Engineer: The target is Chromobox protein like protein 1 from Cyphomyrmex costatus, possibly just one domain of it, and the design is a 75-residue minibinder.

Target sequence: MKDDNTIQGFKRELEADKILGSADDNGNLMYLMQWKGTDIVDMVPASEANVKCPQIVIRFYEKRITWKRVKIRP

Starting design: SSSEEKLYLVLTYPRIDKNGKEREIVIRSKKAVPASELKSRRDRAKAIAKELIEQLKRSGISKSIAKRLVEILLN

Predicted complex (target, then binder):
């Protein structure tokens, strides 16, 4: 089902600002994308974000990857 | 203690479920490496880069994104 009279996601032609989180859509990874200049949040396919704003996707994960120490002591 | 310190990578991010409730997803590298094998951020990332790429791909991250993320960790 497709309806092109709704402007959302990358069709807004706005610069992606940041990803707030992720979601599953029938096994497909989606991102909650916030756009610069607005508080609007869209769900966009990860496959599309990976191509159109890879730096935003990378930053989302980079901010959330950390090194942890393994303590071997009881 | 004199135990060898080992490091592993943890990715933690929010996931919105179908009910609109936010959950925290935790992905951990299955491999930990001794700190003696890591001399900088770059060395740490390189030591587990292959496993990290596999873990990231399983979370839905494309191979190209995972590779670029690992490269950032090398800097």
């Amino acid at each position: 089902m497709k309806d092109d009279n709704t402007i959302q996601g990358f069709k807004r032609e706005l610069e992606a600002d940041k990803i707030l989180g992720s979601a599953d859509d029938n096994g497909n990874l989606m991102y909650l994308m916030q756009w610069k200049g607005t508080d609007i949040v869209d769900m966009v396919p990860a496959s599309e974000a990976n191509v159109k704003c890879p730096q935003i996707v990378i930053r989302f994960y980079e901010k959330r990857i950390t090194w942890k120490r393994v303590k071997i002591r009881p | 203690s004199s135990s060898e310190e080992k490091l592993y990578l943890v990715l933690t991010y929010p996931r919105i479920d179908k009910n609109g409730k936010e959950r925290e997803i935790v992905i951990r590298s299955k491999k930990a490496v001794p700190a003696s094998e890591l001399k900088s951020r770059r060395d740490r990332a390189k030591a587990i880069a292959k496993e990290l790429i596999e873990q990231l791909k399983r979370s839905g991250i494309s191979k190209s994104i995972a590779k670029r993320l690992v490269e950032i960790l090398l800097n």

How does the binder sit?

Analyst: Every structure and binding effect here comes from computation, with nothing measured. The binder's first strand pairs its backbone with the target's Arg64 to Val70 stretch, then with target Ser22. Its second helix leans on target Trp67, and its third covers the target's helical surface around Ile58, Tyr61 and Glu62.

Engineer: With that as the baseline, is Arg44Lys a favourable substitution for binding?

Analyst: Yes, it is predicted to be favourable, and it becomes the baseline. Arg44, in the binder's second helix, rests against target Trp67, whereas lysine keeps the charge but has no lasting contact. Binder Lys6 also stops packing against target Val70. These losses don't explain the improvement.

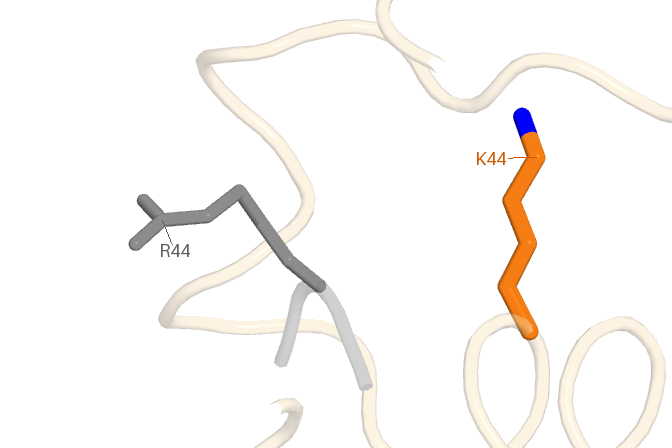
Arg44Lys, with the old binder laid onto the new pose, the old side chain gray and the new one orange; target residues, blue in close-ups, are too distant to appear. Each close-up shows one of several predicted models, with close polar atoms joined by dashes; the description keeps to bonds found in a majority of the models.

Engineer: What outcome would you anticipate from Leu38Lys/Ile65Met?

Analyst: A predicted decline, so the baseline stays. In the binder's first helix, Lys38 gives up leucine's contact with target Trp67. In the third, Met65 meets target Asn50, Pro54, Val57 and Ile58, as isoleucine does. Some contacts appear elsewhere, but binder Arg15 loses its salt bridge to target Asp24. Removing nonpolar cover from the tryptophan may hurt, though neither substitution is isolated.

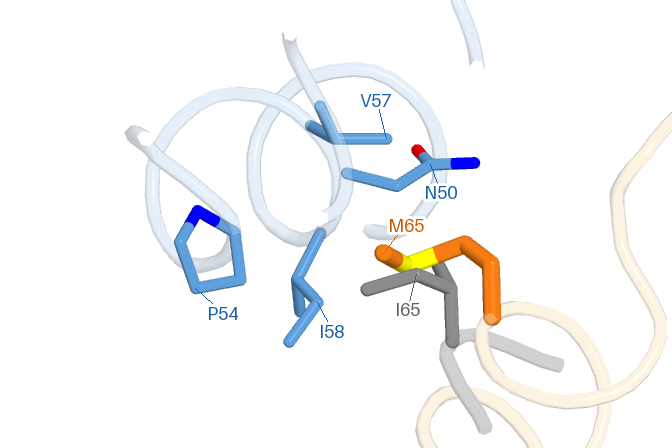
Ile65Met beside target Asn50, Pro54, Val57 and Ile58.

Engineer: Label the Leu7Met/Ile61Trp variant as gain, loss or neutral.

Analyst: A large predicted loss, and it is dropped. In the baseline, the binder's strand residue Leu7 lies against target Trp67, Lys68 and Arg69, and its loop residue Ile61 against target Tyr61. The variant has no reliable pose, so its contacts are unknown. Tryptophan might crowd the loop, or flexible methionine might fit the strand less well.

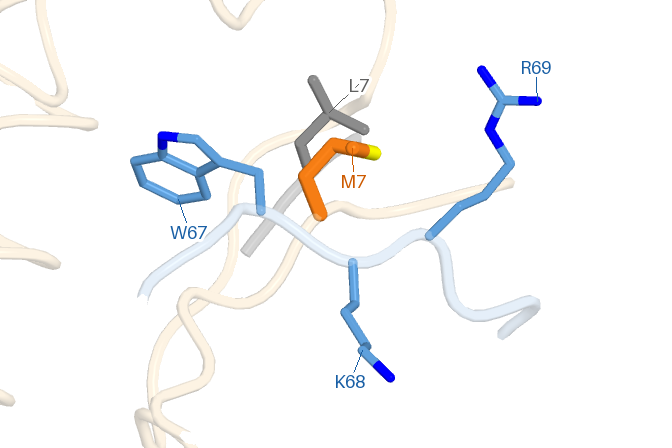
Leu7Met with target Trp67, Lys68 and Arg69.

Engineer: Does Leu11Val/Ile72Tyr raise, lower or preserve binding?

Analyst: It lowers predicted binding sharply, so neither is kept. On the binder's strand, Leu11 reaches target Tyr61, Arg64 and Ile65, while the shorter valine misses Tyr61. Tyr72, in the third helix, retains isoleucine's contact with target Glu62, and binder Tyr8 stops packing against target Lys68. The lost reach is a plausible cause, but the bulky new tyrosine may contribute.

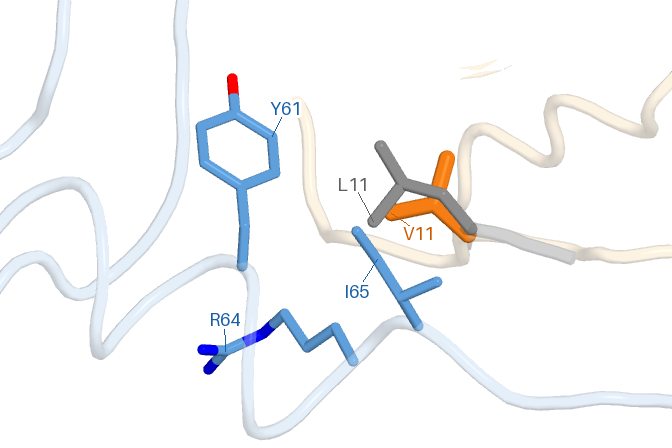
Leu11Val beside target Tyr61, Arg64 and Ile65.

Engineer: Could you say whether Leu9Gln is favourable?

Analyst: No, it is predicted to be strongly unfavourable, and leucine stays. Binder Leu9 sits in the pairing strand against target Ile65 and Trp67. With glutamine, the binder cannot be placed with confidence. A polar amide probably suits this greasy spot poorly, since burying it takes away its hydrogen bonds to water.

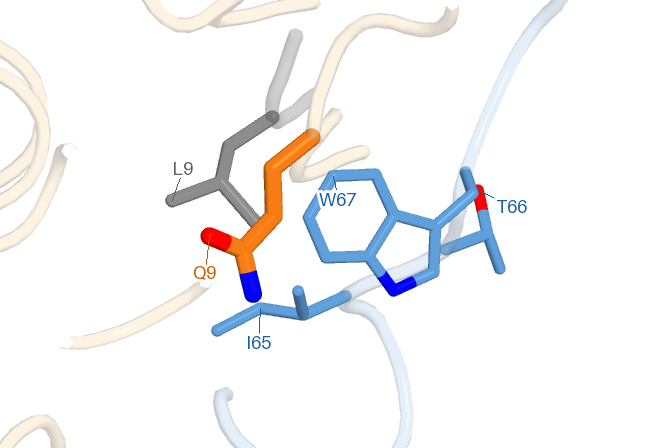
Leu9Gln with target Ile65, Thr66 and Trp67.

Engineer: What would you expect from Lys18Ser/Leu52Phe?

Analyst: An improvement in modelled binding, and both join the baseline. Neither original residue holds a steady contact with the target. Phe52 now reaches from the binder's second helix to target Ile65, while Ser18, in a loop, only grazes target Asp24. Binder Arg15 also picks up target Leu29. The larger aromatic side chain may fill a hydrophobic gap, although its effect cannot be separated from the serine's.

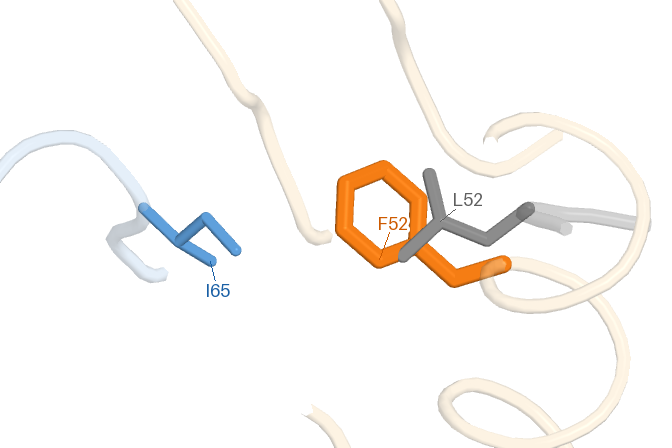
Leu52Phe beside target Ile65.

Engineer: Is Lys6Tyr/Lys44Arg/Gly60Ile a gain, a loss or neutral?

Analyst: A computed loss, leaving the baseline unchanged. Tyr6, in the binder's opening loop, keeps the backbone hydrogen bond to target Val70 and adds packing against target Ile72. Neither residue at binder position 44 engages the target steadily here. Loop residue Gly60 only brushes target Asn50, whereas Ile60 meets target Leu29 and Tyr61, and binder Tyr13 loses its contact with that tyrosine. This variant alone cannot assign the cost.

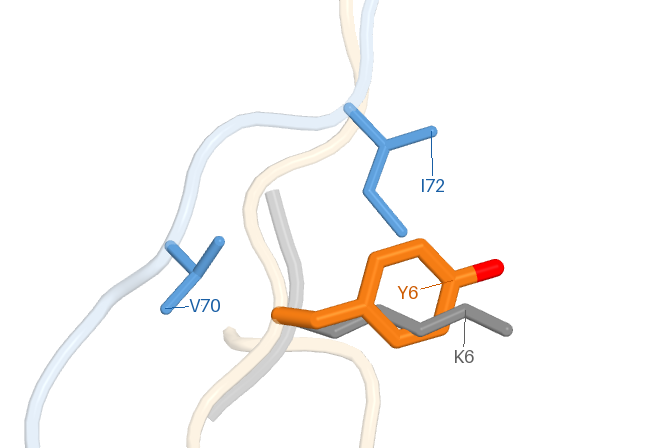
Lys6Tyr beside target Val70 and Ile72.

Engineer: Indicate whether Ile48Val/Gly60Ile raises, lowers or preserves binding.

Analyst: It lowers predicted binding and is set aside. Val48, in the binder's second helix, still touches target Trp67. Ile60 again meets target Leu29 and Tyr61, and binder Tyr13 again loses Tyr61. That repetition casts suspicion on the shared substitution.

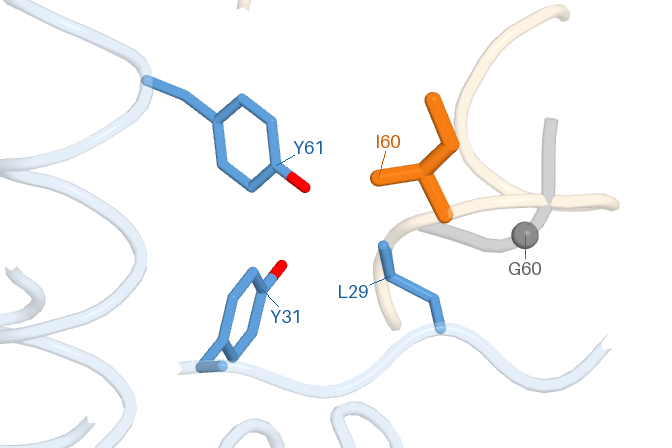
Gly60Ile, in the Ile48Val/Gly60Ile variant, with target Leu29, Tyr31 and Tyr61.

Engineer: Is Gly60Ile favourable by itself?

Analyst: No, the prediction is unfavourable, so glycine stays. The same exchange occurs: binder Ile60 gains target Leu29 and Tyr61 while binder Tyr13 loses Tyr61. Added packing of binder Leu7 on target Lys68, and binder Val33 on target Trp67, doesn't compensate. Isoleucine may displace Tyr13, or strain a loop that relies on glycine's backbone freedom. New contacts need not make a better interface.

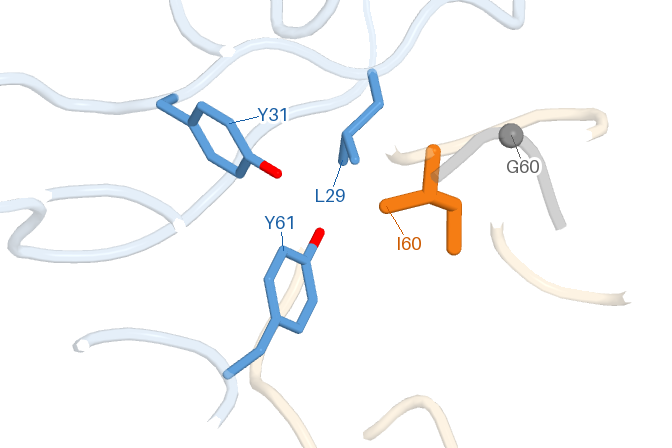
Gly60Ile alone, with target Leu29, Tyr31 and Tyr61.

Engineer: What do you anticipate for Leu11Asp?

Analyst: A steep decline in predicted binding, so Leu11 remains. Aspartate forms a salt bridge with target Arg64 and still touches target Ile65, but loses Tyr61. Along the binder's strand, Thr12 loses its backbone hydrogen bond to target Arg64, and Tyr13 comes off target Ser22 and Phe60. A charge pair seems a poor trade for hydrophobic packing and strand pairing. Valine at this position also misses Tyr61, which suggests that leucine's reach matters.

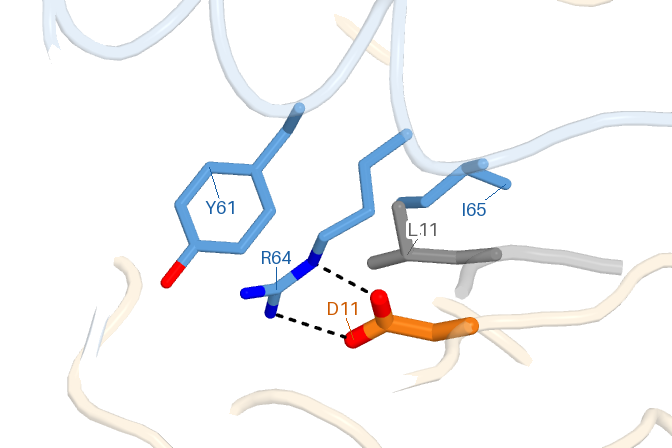
Leu11Asp beside target Tyr61, Arg64 and Ile65.

Engineer: How would you label Ser1Gly/Arg15Gln/Ile72Lys: gain, loss or neutral?

Analyst: A predicted gain, and all three enter the baseline. Gly1 loses only the binder tip's faint contact with target Pro74. On the strand, Gln15 gives up arginine's salt bridge to target Asp24 and its contact with Leu29, keeps Ala23, and both hydrogen-bonds to and packs against Ser22. In the third helix, Lys72 turns simple packing on target Glu62 into a salt bridge. Either new polar interaction could help, but they arrive together.

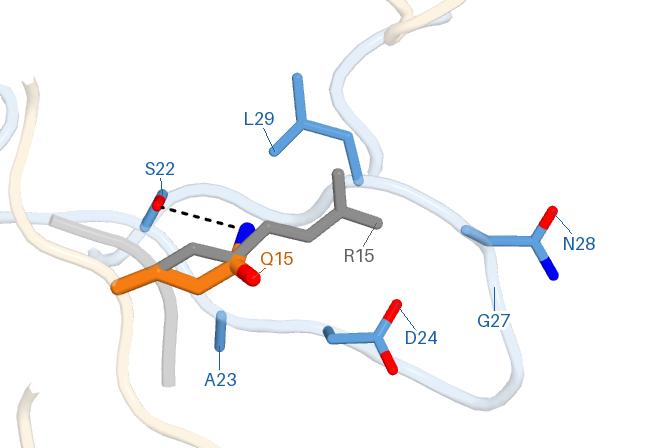
Arg15Gln with nearby target residues, including Ser22, Ala23, Asp24 and Leu29.

Engineer: Does Lys6Tyr/Ile48Val/Arg68Leu raise, lower or preserve binding?

Analyst: It roughly preserves predicted binding, and the baseline stands. Binder Tyr6 keeps the backbone bond to target Val70 while shifting its packing to target Ile72. Val48 still meets target Trp67, and Leu68, in the third helix, meets target Ile58 as arginine does. These positions look tolerant, though opposing effects could cancel.

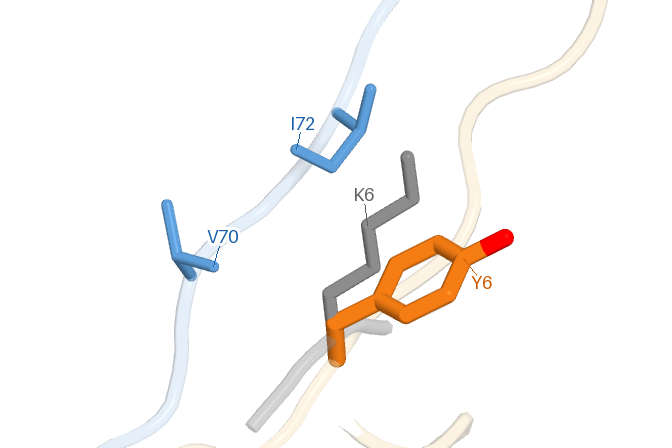
Lys6Tyr, in the Lys6Tyr/Ile48Val/Arg68Leu variant, beside target Val70 and Ile72.

Engineer: Would Glu5Ile/Ile61Met/Leu69Lys be favourable?

Analyst: No, it is computed to be highly unfavourable and is discarded. In the binder's opening loop, Ile5 touches target Arg69 but cannot form glutamate's salt bridge. Met61 keeps target Tyr61. In the third helix, Leu69 lies across target Ile58, Tyr61 and Glu62, and lysine holds none of them. Binder Tyr8, Tyr13 and Arg68 lose packing too. Both the lost hydrophobic cover and the broken salt bridge are plausible causes.

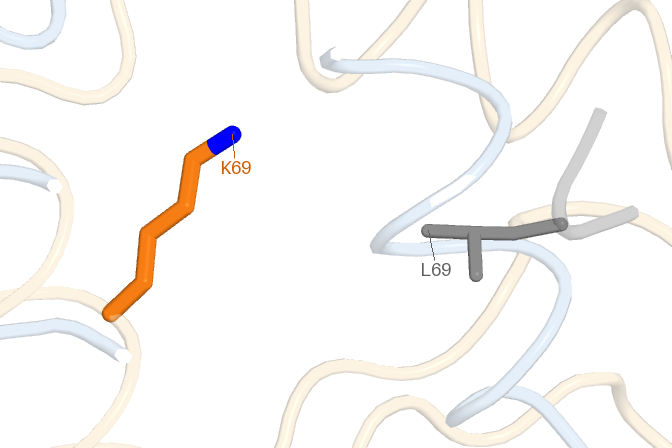
Leu69Lys, with the old binder laid onto the new pose and no target residue near enough to draw.

Engineer: What outcome would you expect with Leu9Asp/Pro14Ala/Ile65Leu?

Analyst: A large predicted decline, so none carries forward. In the baseline, binder Leu9 touches target Trp67, and strand residue Pro14 hydrogen-bonds to target Ser22 while resting on Phe60 and Arg64. Binder Ile65 covers target Asn50, Pro54, Val57 and Ile58. No trustworthy pose emerges for comparison. A charge at position 9 is suspect given the glutamine result, but the other substitutions aren't cleared.

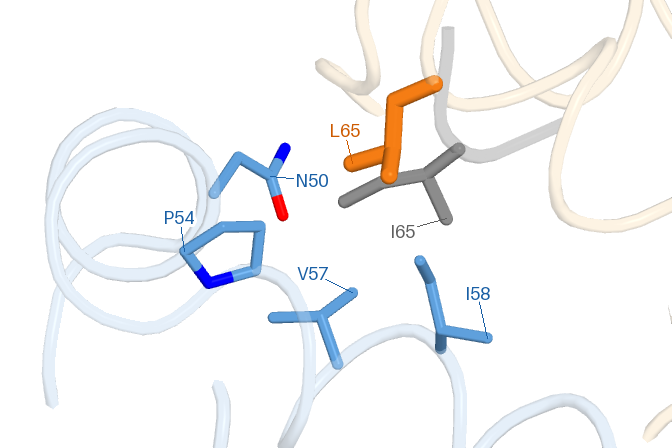
Ile65Leu with target Asn50, Pro54, Val57 and Ile58.

Engineer: Label Gln15Arg as gain, loss or neutral.

Analyst: A predicted loss, so Gln15 stays. Arginine regains target Leu29 and the salt bridge to Asp24, but gives up the hydrogen bond and packing with Ser22. This reversal isolates position 15 and supports glutamine in this baseline. Perhaps bonding to Ser22 steadies the strand more than a charge pair that competes with water.

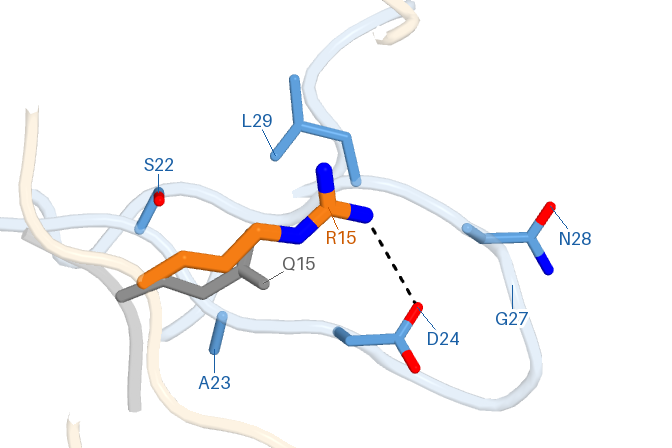
Gln15Arg with nearby target residues, including Ser22, Ala23, Asp24 and Leu29.

Engineer: Indicate whether Leu9Ala/Val10Thr/Leu69Ile raises, lowers or preserves binding.

Analyst: It leaves expected binding about the same and isn't adopted. On the binder's strand, Ala9 still touches target Trp67, and Thr10 keeps the backbone bond to target Thr66 and packing on Lys68, though not packing on Thr66. Ile69 retains leucine's partners and adds target Ile65. Among other shifts, binder Leu73 gains packing on target Trp67, while binder Lys72 loses its salt bridge to target Glu62. At least in this combination, being nonpolar seems to matter more than size at position 9.

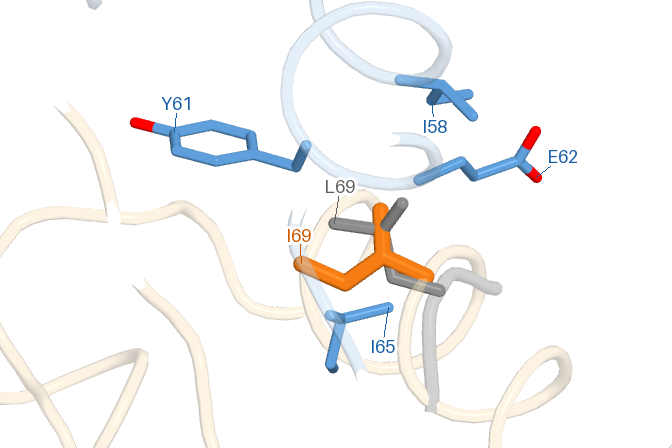
Leu69Ile beside target Ile58, Tyr61, Glu62 and Ile65.

Engineer: Which design is best overall?

Analyst: The one carrying Ser1Gly/Arg15Gln/Lys18Ser/Arg44Lys/Leu52Phe/Ile72Lys. It is predicted to bind far better than the start, with a confidently modelled interface.

Final design: GSSEEKLYLVLTYPQIDSNGKEREIVIRSKKAVPASELKSRRDKAKAIAKEFIEQLKRSGISKSIAKRLVEKLLN

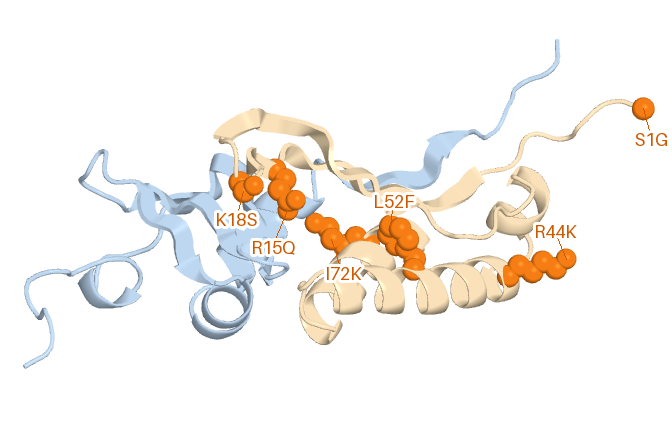
The whole final complex, with the target pale blue, the binder pale orange and the side chains that differ from the start as orange spheres.

Engineer: What does this target want from a binder?

Analyst: The predictions favour a strand whose backbone pairs with target Arg64 to Val70 and with Ser22. Along that binder strand, they favour a nonpolar residue at 9, leucine at 11 reaching target Tyr61, Tyr13 against target Phe60 and Tyr61, and glutamine over arginine at 15.

Around the strand, they favour hydrophobic cover: binder positions 7, 38 and 48 on target Trp67, and 61, 65 and 69 on the target's helical face. Binder Phe52 against target Ile65 and binder Lys72 opposite target Glu62 belong to improved variants, though neither is isolated. Lysine is preferred to arginine at binder position 44, for no evident reason.

They argue against polar or charged residues at binder position 9, aspartate at 11 and isoleucine in place of Gly60. Less certainly, because other substitutions accompany them, they also disfavour valine at 11, tryptophan at 61, lysine at 38 or 69, and losing Glu5's salt bridge to target Arg69.